Scientist: The target is a DUF4219 domain-containing protein from Austropuccinia psidii MF-1, possibly just one domain of it, and the binder is a nanobody.

Target sequence: MEKPNIKEYSNTPLLDGKNYPLWNIMMDVELTARGLKDICDSEIPSNADIATISNGNRLNGEAVHLIISRIHPTLLVSFVDTLTARNAKALWQRINNKFASHTVANRRRTWLRWEGLRFNGNIKEYINECSKMMFDIAGLGINMPPDIMAYSILGKISRDSNQYDHVIDSMVISMDSTINPQRVLDQLSDLLNHECRCLNKQKRRKH

Starting nanobody: EVQLVESGGGVVQPGGSLRLSCVASRILFSSSSMAWYRQTPGNQRDWLATILSSGSKIYADSVKGRFTVSRDNAKNTVYLQMNSLRPEDTALYYCRDSKNDYWGQGTLVTVSS

Predicted structure:
Amino acid sequence: MEKPNIKEYSNTPLLDGKNYPLWNIMMDVELTARGLKDICDSEIPSNADIATISNGNRLNGEAVHLIISRIHPTLLVSFVDTLTARNAKALWQRINNKFASHTVANRRRTWLRWEGLRFNGNIKEYINECSKMMFDIAGLGINMPPDIMAYSILGKISRDSNQYDHVIDSMVISMDSTINPQRVLDQLSDLLNHECRCLNKQKRRKH
Amino acid sequence: EVQLVESGGGVVQPGGSLRLSCVASRILFSSSSMAWYRQTPGNQRDWLATILSSGSKIYADSVKGRFTVSRDNAKNTVYLQMNSLRPEDTALYYCRDSKNDYWGQGTLVTVSS
């Protein structure tokens, strides 16, 4: 019987940035089952004999092809270049290094930074800090529904000040099921700009 | 943190034998590819032997037939059995975890009359 085509029998899901732990386990198992794991973990030295080098080059090509076939197209440019296209160990390490920071400890530490973020009366500074935290949370693959994140942003303001409660209530009603963190931050920025305009109009009319 | 600790180096006469050991900690040793290198002053580290996680072994031509690499996964240890030693085998010998690119600090082997 002919050997099955590698693409026809791969059960590893496409790497999409959110499923790395499962992808890593399944890819590791698949590479091992095909006899390709060793070339992902150890390069063949240039002073090995010719037969060893030739076999290593073949396995290297097979491993790279398999790994690349299980990466979502939107991520290929992040991992595949002229080096990694020819070097299974380099490709494997680059993927694993990208996601090494997704440890439980790092995710917990980042979540605690978010929980500890306080609104201190400065809208501009708060918008900047929320944006930085959204970037860090997304970068660690913490899955936060957009509406929950939006409510958390607004809740931090209400926790420390009642000055904006009317505006916040209006915002939530107006956005309804389309509420998301960026729309909330944009409205808070508009609030800051509106406050600046009112002060400027007041100065002009006094003369 | 990963630690690799080599031992078993020393002074031996030409034609003699030594067995080097490398104990690994804080890695999944059974899935690691382990390698031995050596270095003389002023030169790059030379690869000698690798034992892959599959158990397959590969050797540099300069040591093939004289050196044997082996592993004991229960002890997290890789070995290099060195036989028929020559003065040109005098070097600092390093253990490497090829999968994770970690190196030991080395053990000195001196072959002299």

How does the starting design sit?

Colleague: All structures and verdicts on binding here come from computation, not experiment. Numbering is sequential along each chain, not by an antibody scheme.

In the binder's CDR2, Leu52 rests against the target's Asp38, Ser53 and Ser54 hydrogen-bond to it, and Ile58 leans on target Thr52. Framework Trp47 lies against the target loop at Pro45, Asn47 and Ala48, while Lys64 forms a salt bridge with target Asp49. In CDR3, Ser98 makes a backbone hydrogen bond to target Lys89, Asp101 pairs with that lysine's charge, and Lys99 bonds backbone to backbone with target Asp41. Like charges also meet: the binder's Asp61, Arg96 and Lys99 lie near the target's Asp49, Lys89 and Lys37, respectively.

Scientist: What does S33A/K57L do, in CDR1 and CDR2?

Colleague: It scores above the start and becomes the parent sequence. Ser33 only grazes the target's Asp38, Asp41 and Ser42, whereas Ala33 settles against Asp41. Neither lysine nor leucine at 57 has a lasting target contact, and Ile58 loses its packing on target Thr52. This candidate cannot tell us which edit helps.

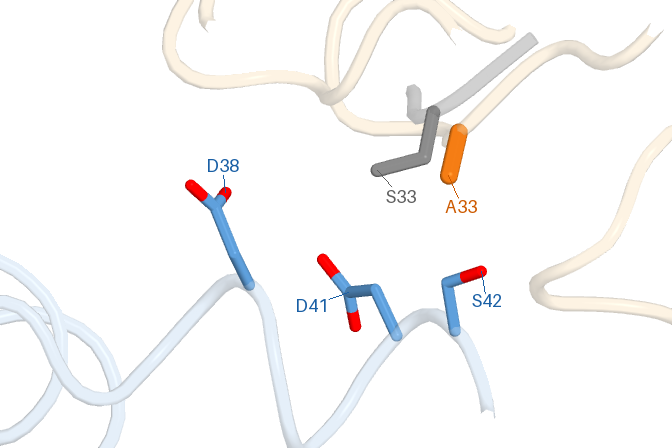
S33A beside target Asp38, Asp41 and Ser42, with the old side chain gray, the new one orange and target residues blue. Here and below, any dashes link polar atoms that lie close in one sampled model; a bond that most other predictions lack is treated as absent in the text.

Scientist: And A33S, restoring the serine?

Colleague: It scores about level, so the parent sequence keeps Ala33. The packing on target Asp41 fades and Ser53 loses its hydrogen bond to target Asp38, at little cost. The earlier gain may therefore owe more to Leu57, though the contacts don't explain how.

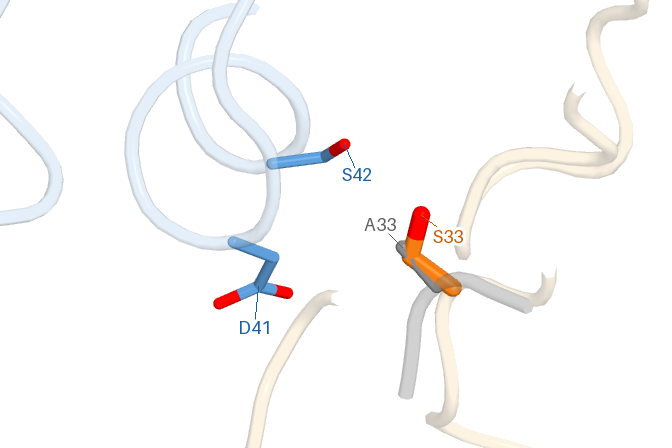
A33S with target Asp41 and Ser42.

Scientist: What about T50S/D101G, in CDR2 and CDR3?

Colleague: The modelled interface deteriorates sharply, and no reliable pose emerges. In the parent sequence, Thr50 only brushes target Ser42, while Asp101 forms the salt bridge with target Lys89. Glycine cannot supply that charge, a plausible cause, although Ser50 may contribute.

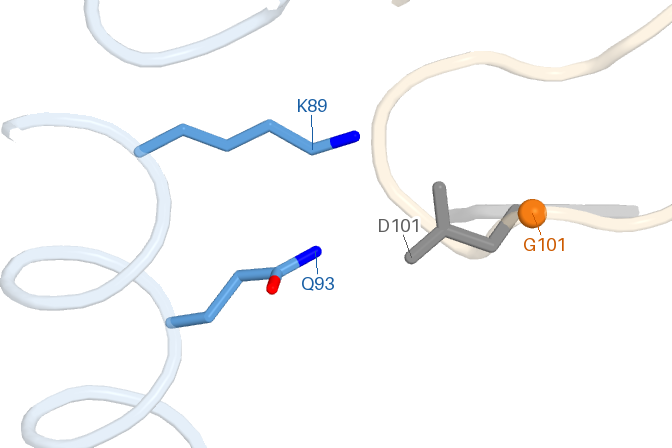
D101G laid onto the earlier design's pose, with target Lys89 and Gln93.

Scientist: How does S53T/S54R fare in CDR2?

Colleague: Far below the parent sequence, with no dependable placement on the target. Both serines hydrogen-bond to target Asp38 beforehand. Threonine keeps a hydroxyl and adds a methyl, whereas arginine swaps the hydroxyl for a long, charged chain. Either could disturb the fit.

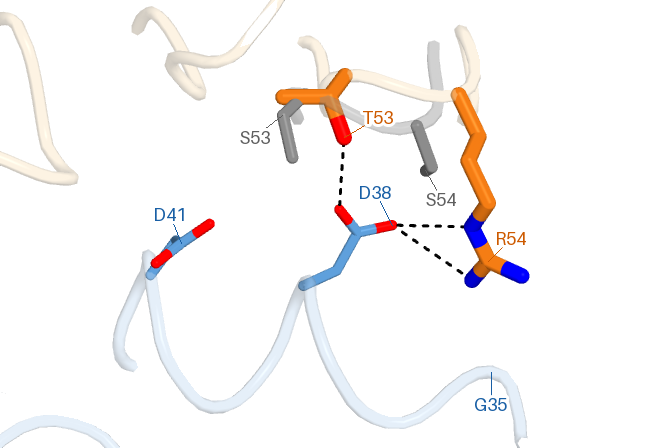
S54R and S53T with target Gly35, Asp38 and Asp41.

Scientist: What happens with S56P/S98G, in CDR2 and CDR3?

Colleague: This candidate scores far below the parent sequence and cannot be placed with confidence. Ser56 hardly reaches target Asp38, but Ser98 rests on target Ser42 and has the backbone bond to Lys89. Proline restricts a backbone and glycine loosens it, so either loop might change shape.

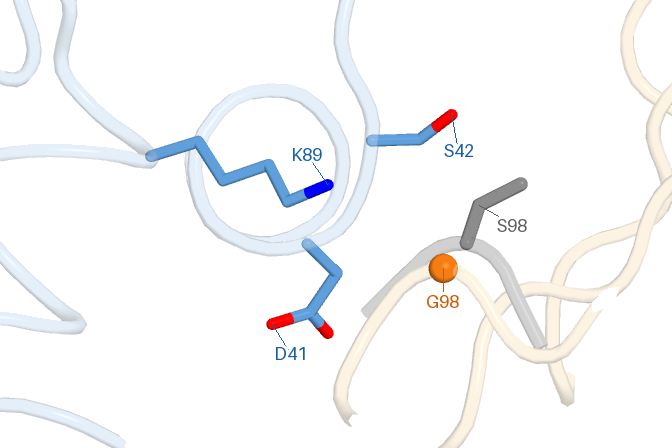
S98G laid onto the earlier design's pose, with target Asp41, Ser42 and Lys89.

Scientist: And S54K alone?

Colleague: The modelled interface deteriorates badly, leaving no trustworthy pose. A lysine near target Asp38 sounds complementary, but Ser54 already engages that residue through backbone and side-chain hydrogen bonds. I infer that their short-range geometry matters more than opposite charge, which would also fit the Arg54 candidate.

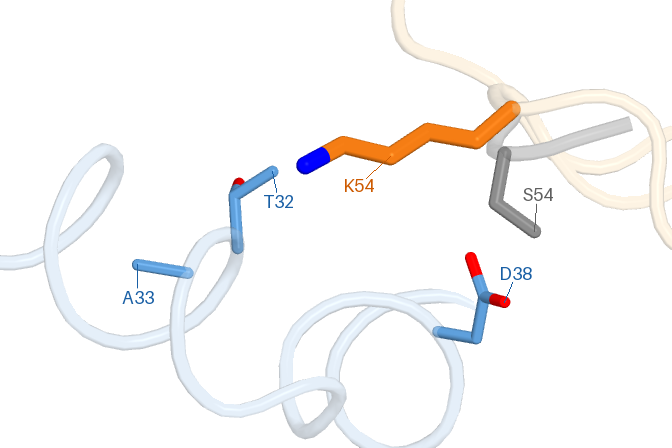
S54K laid onto the earlier design's pose, with target Thr32, Ala33 and Asp38.

Scientist: What does L52R do, also in CDR2?

Colleague: It scores above the parent sequence and takes its place. Arg52 keeps the leucine's packing against target Asp38 and adds a hydrogen bond to target Ser42. Its hydrocarbon stem and polar tip probably suit this acidic, polar surface. The gain comes despite Ala33 losing its packing on target Asp41, Ser98 its packing on Ser42, and Ser53 its bond to Asp38.

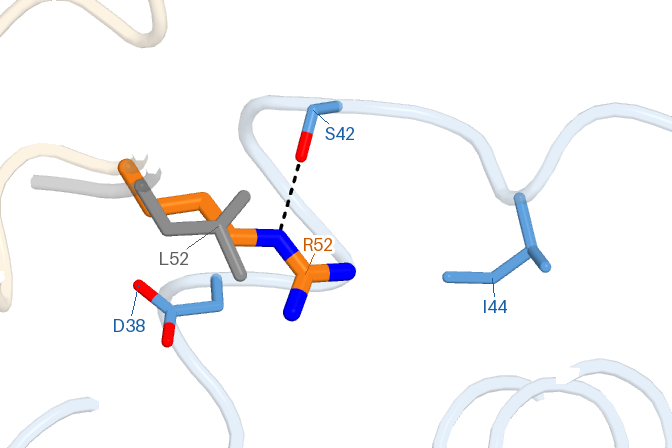
L52R with target Asp38, Ser42 and Ile44.

Scientist: What about S98G by itself?

Colleague: It scores far below the new parent sequence, with no convincing pose. Ser98's bond to target Lys89 involves backbone, so glycine might seem able to keep it. Perhaps the extra flexibility unsettles CDR3. This edit could also account for the earlier result with Pro56.

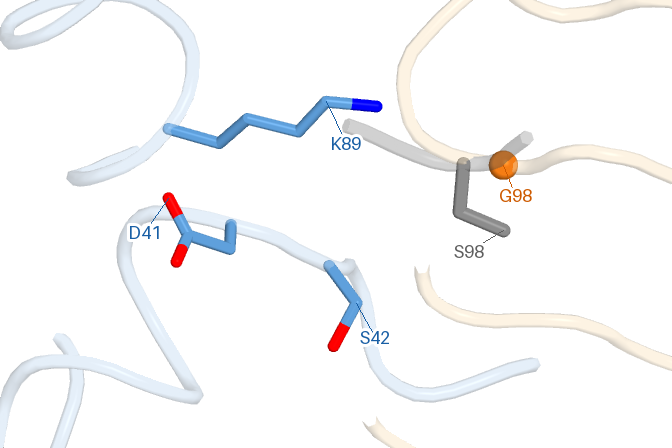
S98G with target Asp41, Ser42 and Lys89.

Scientist: How does R96F fare in CDR3?

Colleague: The modelled interface deteriorates steeply, and the binder's placement becomes uncertain. Arg96 sits near the like-charged target Lys89, but in this parent sequence it also forms a salt bridge with target Glu43. Phenylalanine removes both repulsion and attraction, and a greasy ring seems a poor match for these charged neighbours.

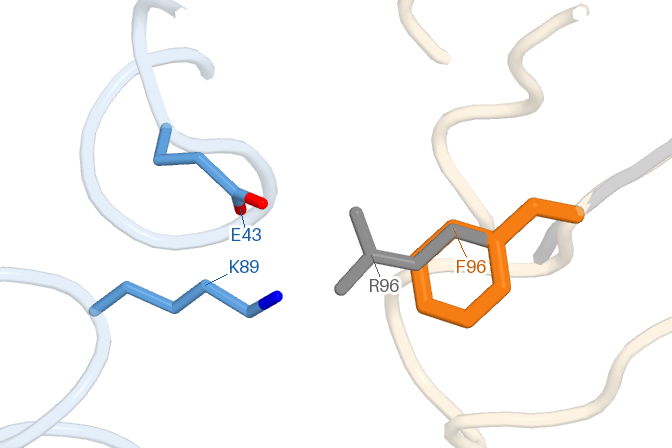
R96F laid onto the earlier design's pose, with target Glu43 and Lys89.

Scientist: And S56K/I58L, both in CDR2?

Colleague: That scores below the parent sequence. Lys56 only skims target Asp38, as the serine does, so its charge finds no firm partner. Ile58 packs against target Thr52 in the parent sequence, whereas Leu58 merely brushes it and Ile44. Leucine's different branching may loosen the fit, but the edits aren't separated.

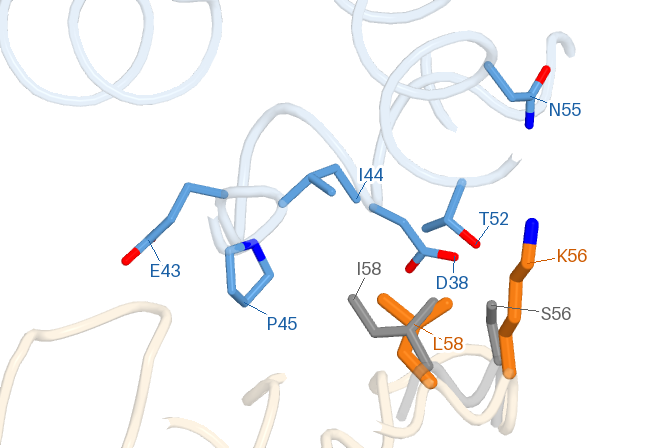
I58L and S56K with target residues including Asp38, Ile44 and Thr52.

Scientist: What happens with D101F?

Colleague: It scores far below the parent sequence and yields no reliable pose. An uncharged ring replaces the carboxylate that pairs with target Lys89. Since this is a lone edit, it supports a need for Asp101, probably for its charge, and fits the earlier glycine result.

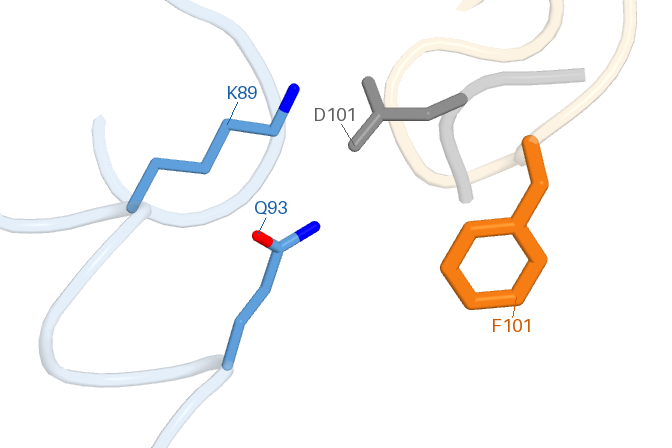
D101F laid onto the earlier design's pose, with target Lys89 and Gln93.

Scientist: What about A33G/S54T?

Colleague: The modelled interface deteriorates severely, with no credible arrangement of the pair. Ala33 only lightly touches target Asp41 and Ser42 beforehand, while Ser54 hydrogen-bonds to Asp38. Threonine's methyl might crowd that bond, or glycine might loosen CDR1. I can't assign the loss to either.

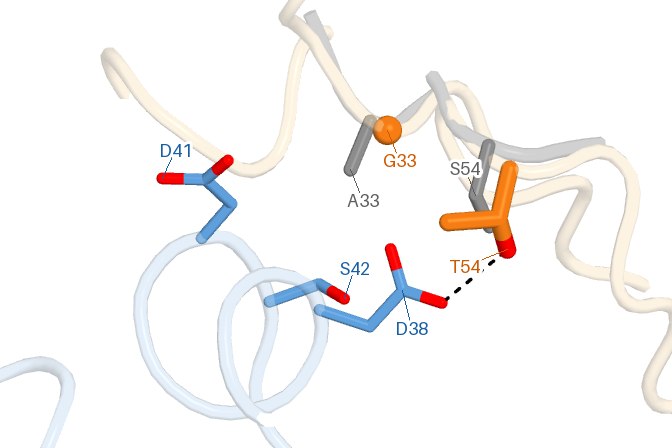
S54T and A33G with target Asp38, Asp41 and Ser42.

Scientist: And S31F/D101L, in CDR1 and CDR3?

Colleague: This candidate lands far below the parent sequence, its pose unresolved. Ser31 scarcely meets target Asp41, while leucine at 101 gives up the salt bridge to target Lys89. That matches the other replacements of Asp101, so we learn little about Phe31 itself.

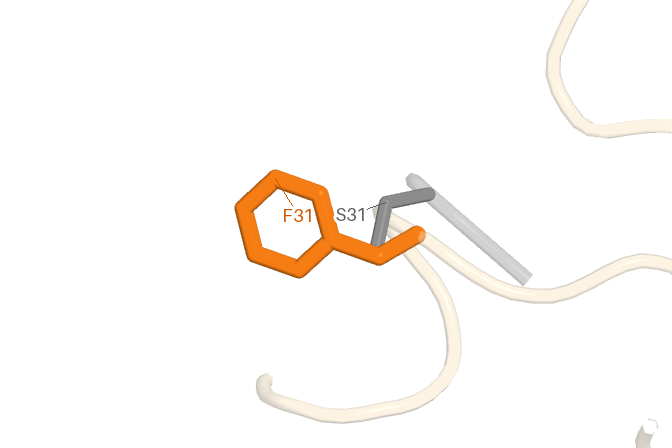
S31F laid onto the earlier design's pose, with no target residue close enough to be drawn.

Scientist: What does R52S/S56R do within CDR2?

Colleague: It scores below the parent sequence. Ser52 packs against target Asp38 and hydrogen-bonds to it, and Arg56 turns a glancing contact with Asp38 into a salt bridge. However, Arg52's bond to target Ser42 is gone. The contacts don't clearly explain the drop, but a new salt bridge evidently guarantees no gain.

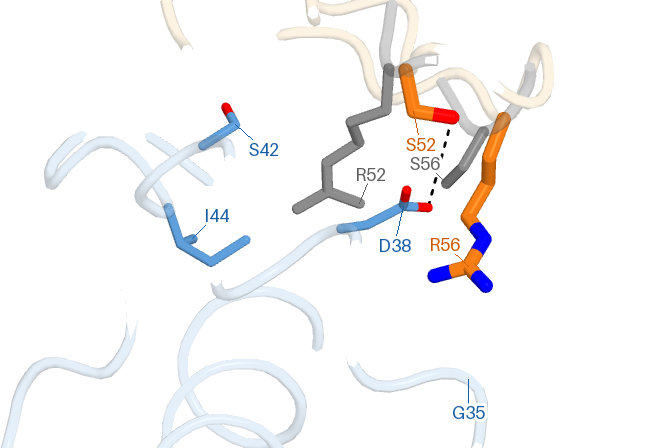
R52S and S56R with target Gly35, Asp38, Ser42 and Ile44.

Scientist: How about S53P?

Colleague: The modelled interface deteriorates. Serine and proline both make only faint contact with target Asp41, so the contacts offer no explanation. Proline lacks a hydroxyl and a backbone amide hydrogen, and may constrain CDR2 awkwardly.

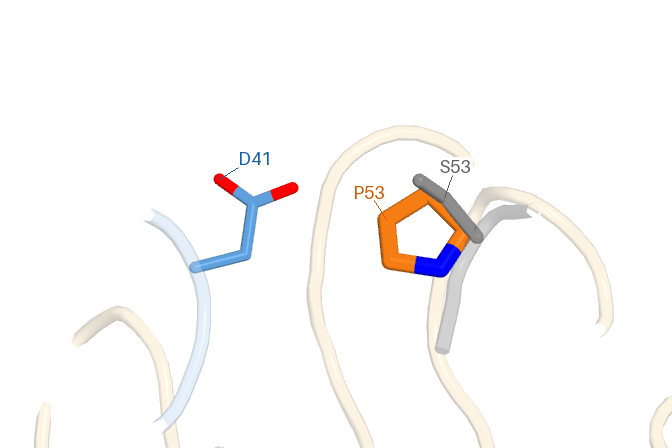
S53P with target Asp41.

Scientist: And A33N/S98Q?

Colleague: It scores far below the parent sequence, without a dependable pose. Both edits add bulk, one where Ala33 grazes target Asp41 and Ser42, the other where Ser98 has its backbone bond to target Lys89. Crowding is possible at either site.

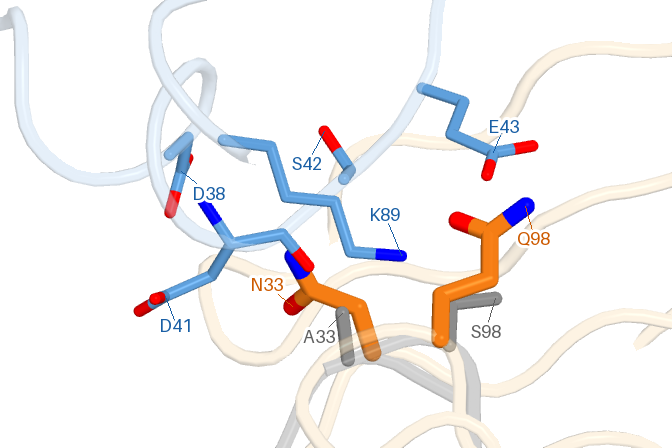
S98Q and A33N with target Asp38, Asp41, Ser42, Glu43 and Lys89.

Scientist: What does S53T do alone?

Colleague: The modelled interface improves, and this becomes the parent sequence. Where Ser53 only brushes target Asp41, Thr53 hydrogen-bonds to it and makes a backbone bond to target Asp38. Arg52 trades its bond to target Ser42 for a salt bridge with Asp38, and Ser54 regains a backbone bond there. Threonine's branching may steady the loop while keeping a hydroxyl. This points to Arg54 as the problem in S53T/S54R, although that candidate has Leu52.

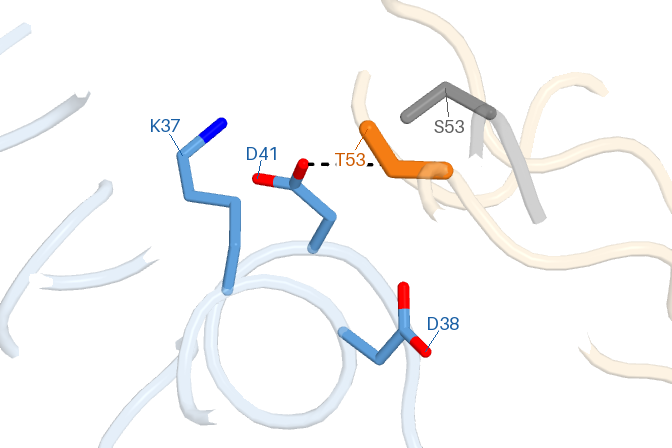
S53T with target Lys37, Asp38 and Asp41.

Scientist: Which design is best overall?

Colleague: The one carrying S33A/L52R/S53T/K57L. It scores far above the start, and its predicted interface is moderately confident.

Final nanobody: EVQLVESGGGVVQPGGSLRLSCVASRILFSSSAMAWYRQTPGNQRDWLATIRTSGSLIYADSVKGRFTVSRDNAKNTVYLQMNSLRPEDTALYYCRDSKNDYWGQGTLVTVSS

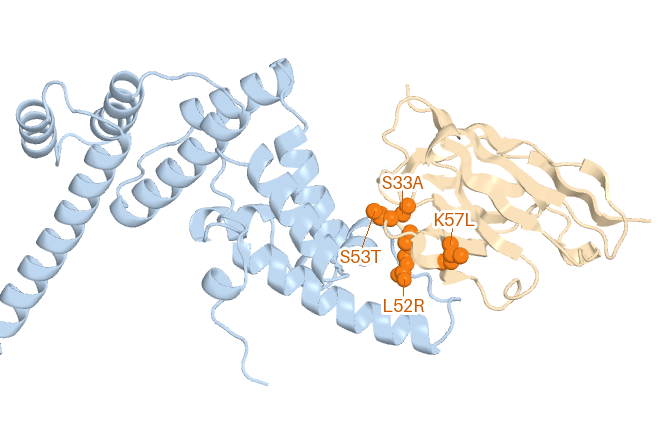
The whole final complex, with the target pale blue, the binder pale orange and side chains that differ from the start as orange spheres.

Scientist: So what does this target want from a binder?

Colleague: The predictions favor a hydrogen-bonding CDR2 against the target's helical Asp38 and Asp41: arginine at 52 for packing and charge, threonine at 53, and a small serine at 54. In CDR3 they favor Arg96 opposite target Glu43, Asp101 opposite target Lys89 and Gln93, and Ser98 supporting the backbone bond to Lys89. Alanine and serine serve about equally at 33, and Leu57 stays without a clear structural explanation.

Ile58 packs on target Thr52, though it is only ever changed alongside another edit. Trp47 on the target loop, Lys64 at target Asp49 and Lys99 at target Asp41 also carry the modelled interface, but no candidate tests them.

The predictions argue against long basic side chains at 54, proline at 53, glycine at 98, and phenylalanine in place of the charges at 96 or 101. Positive charge near this acidic patch appears to help only where its position and reach fit.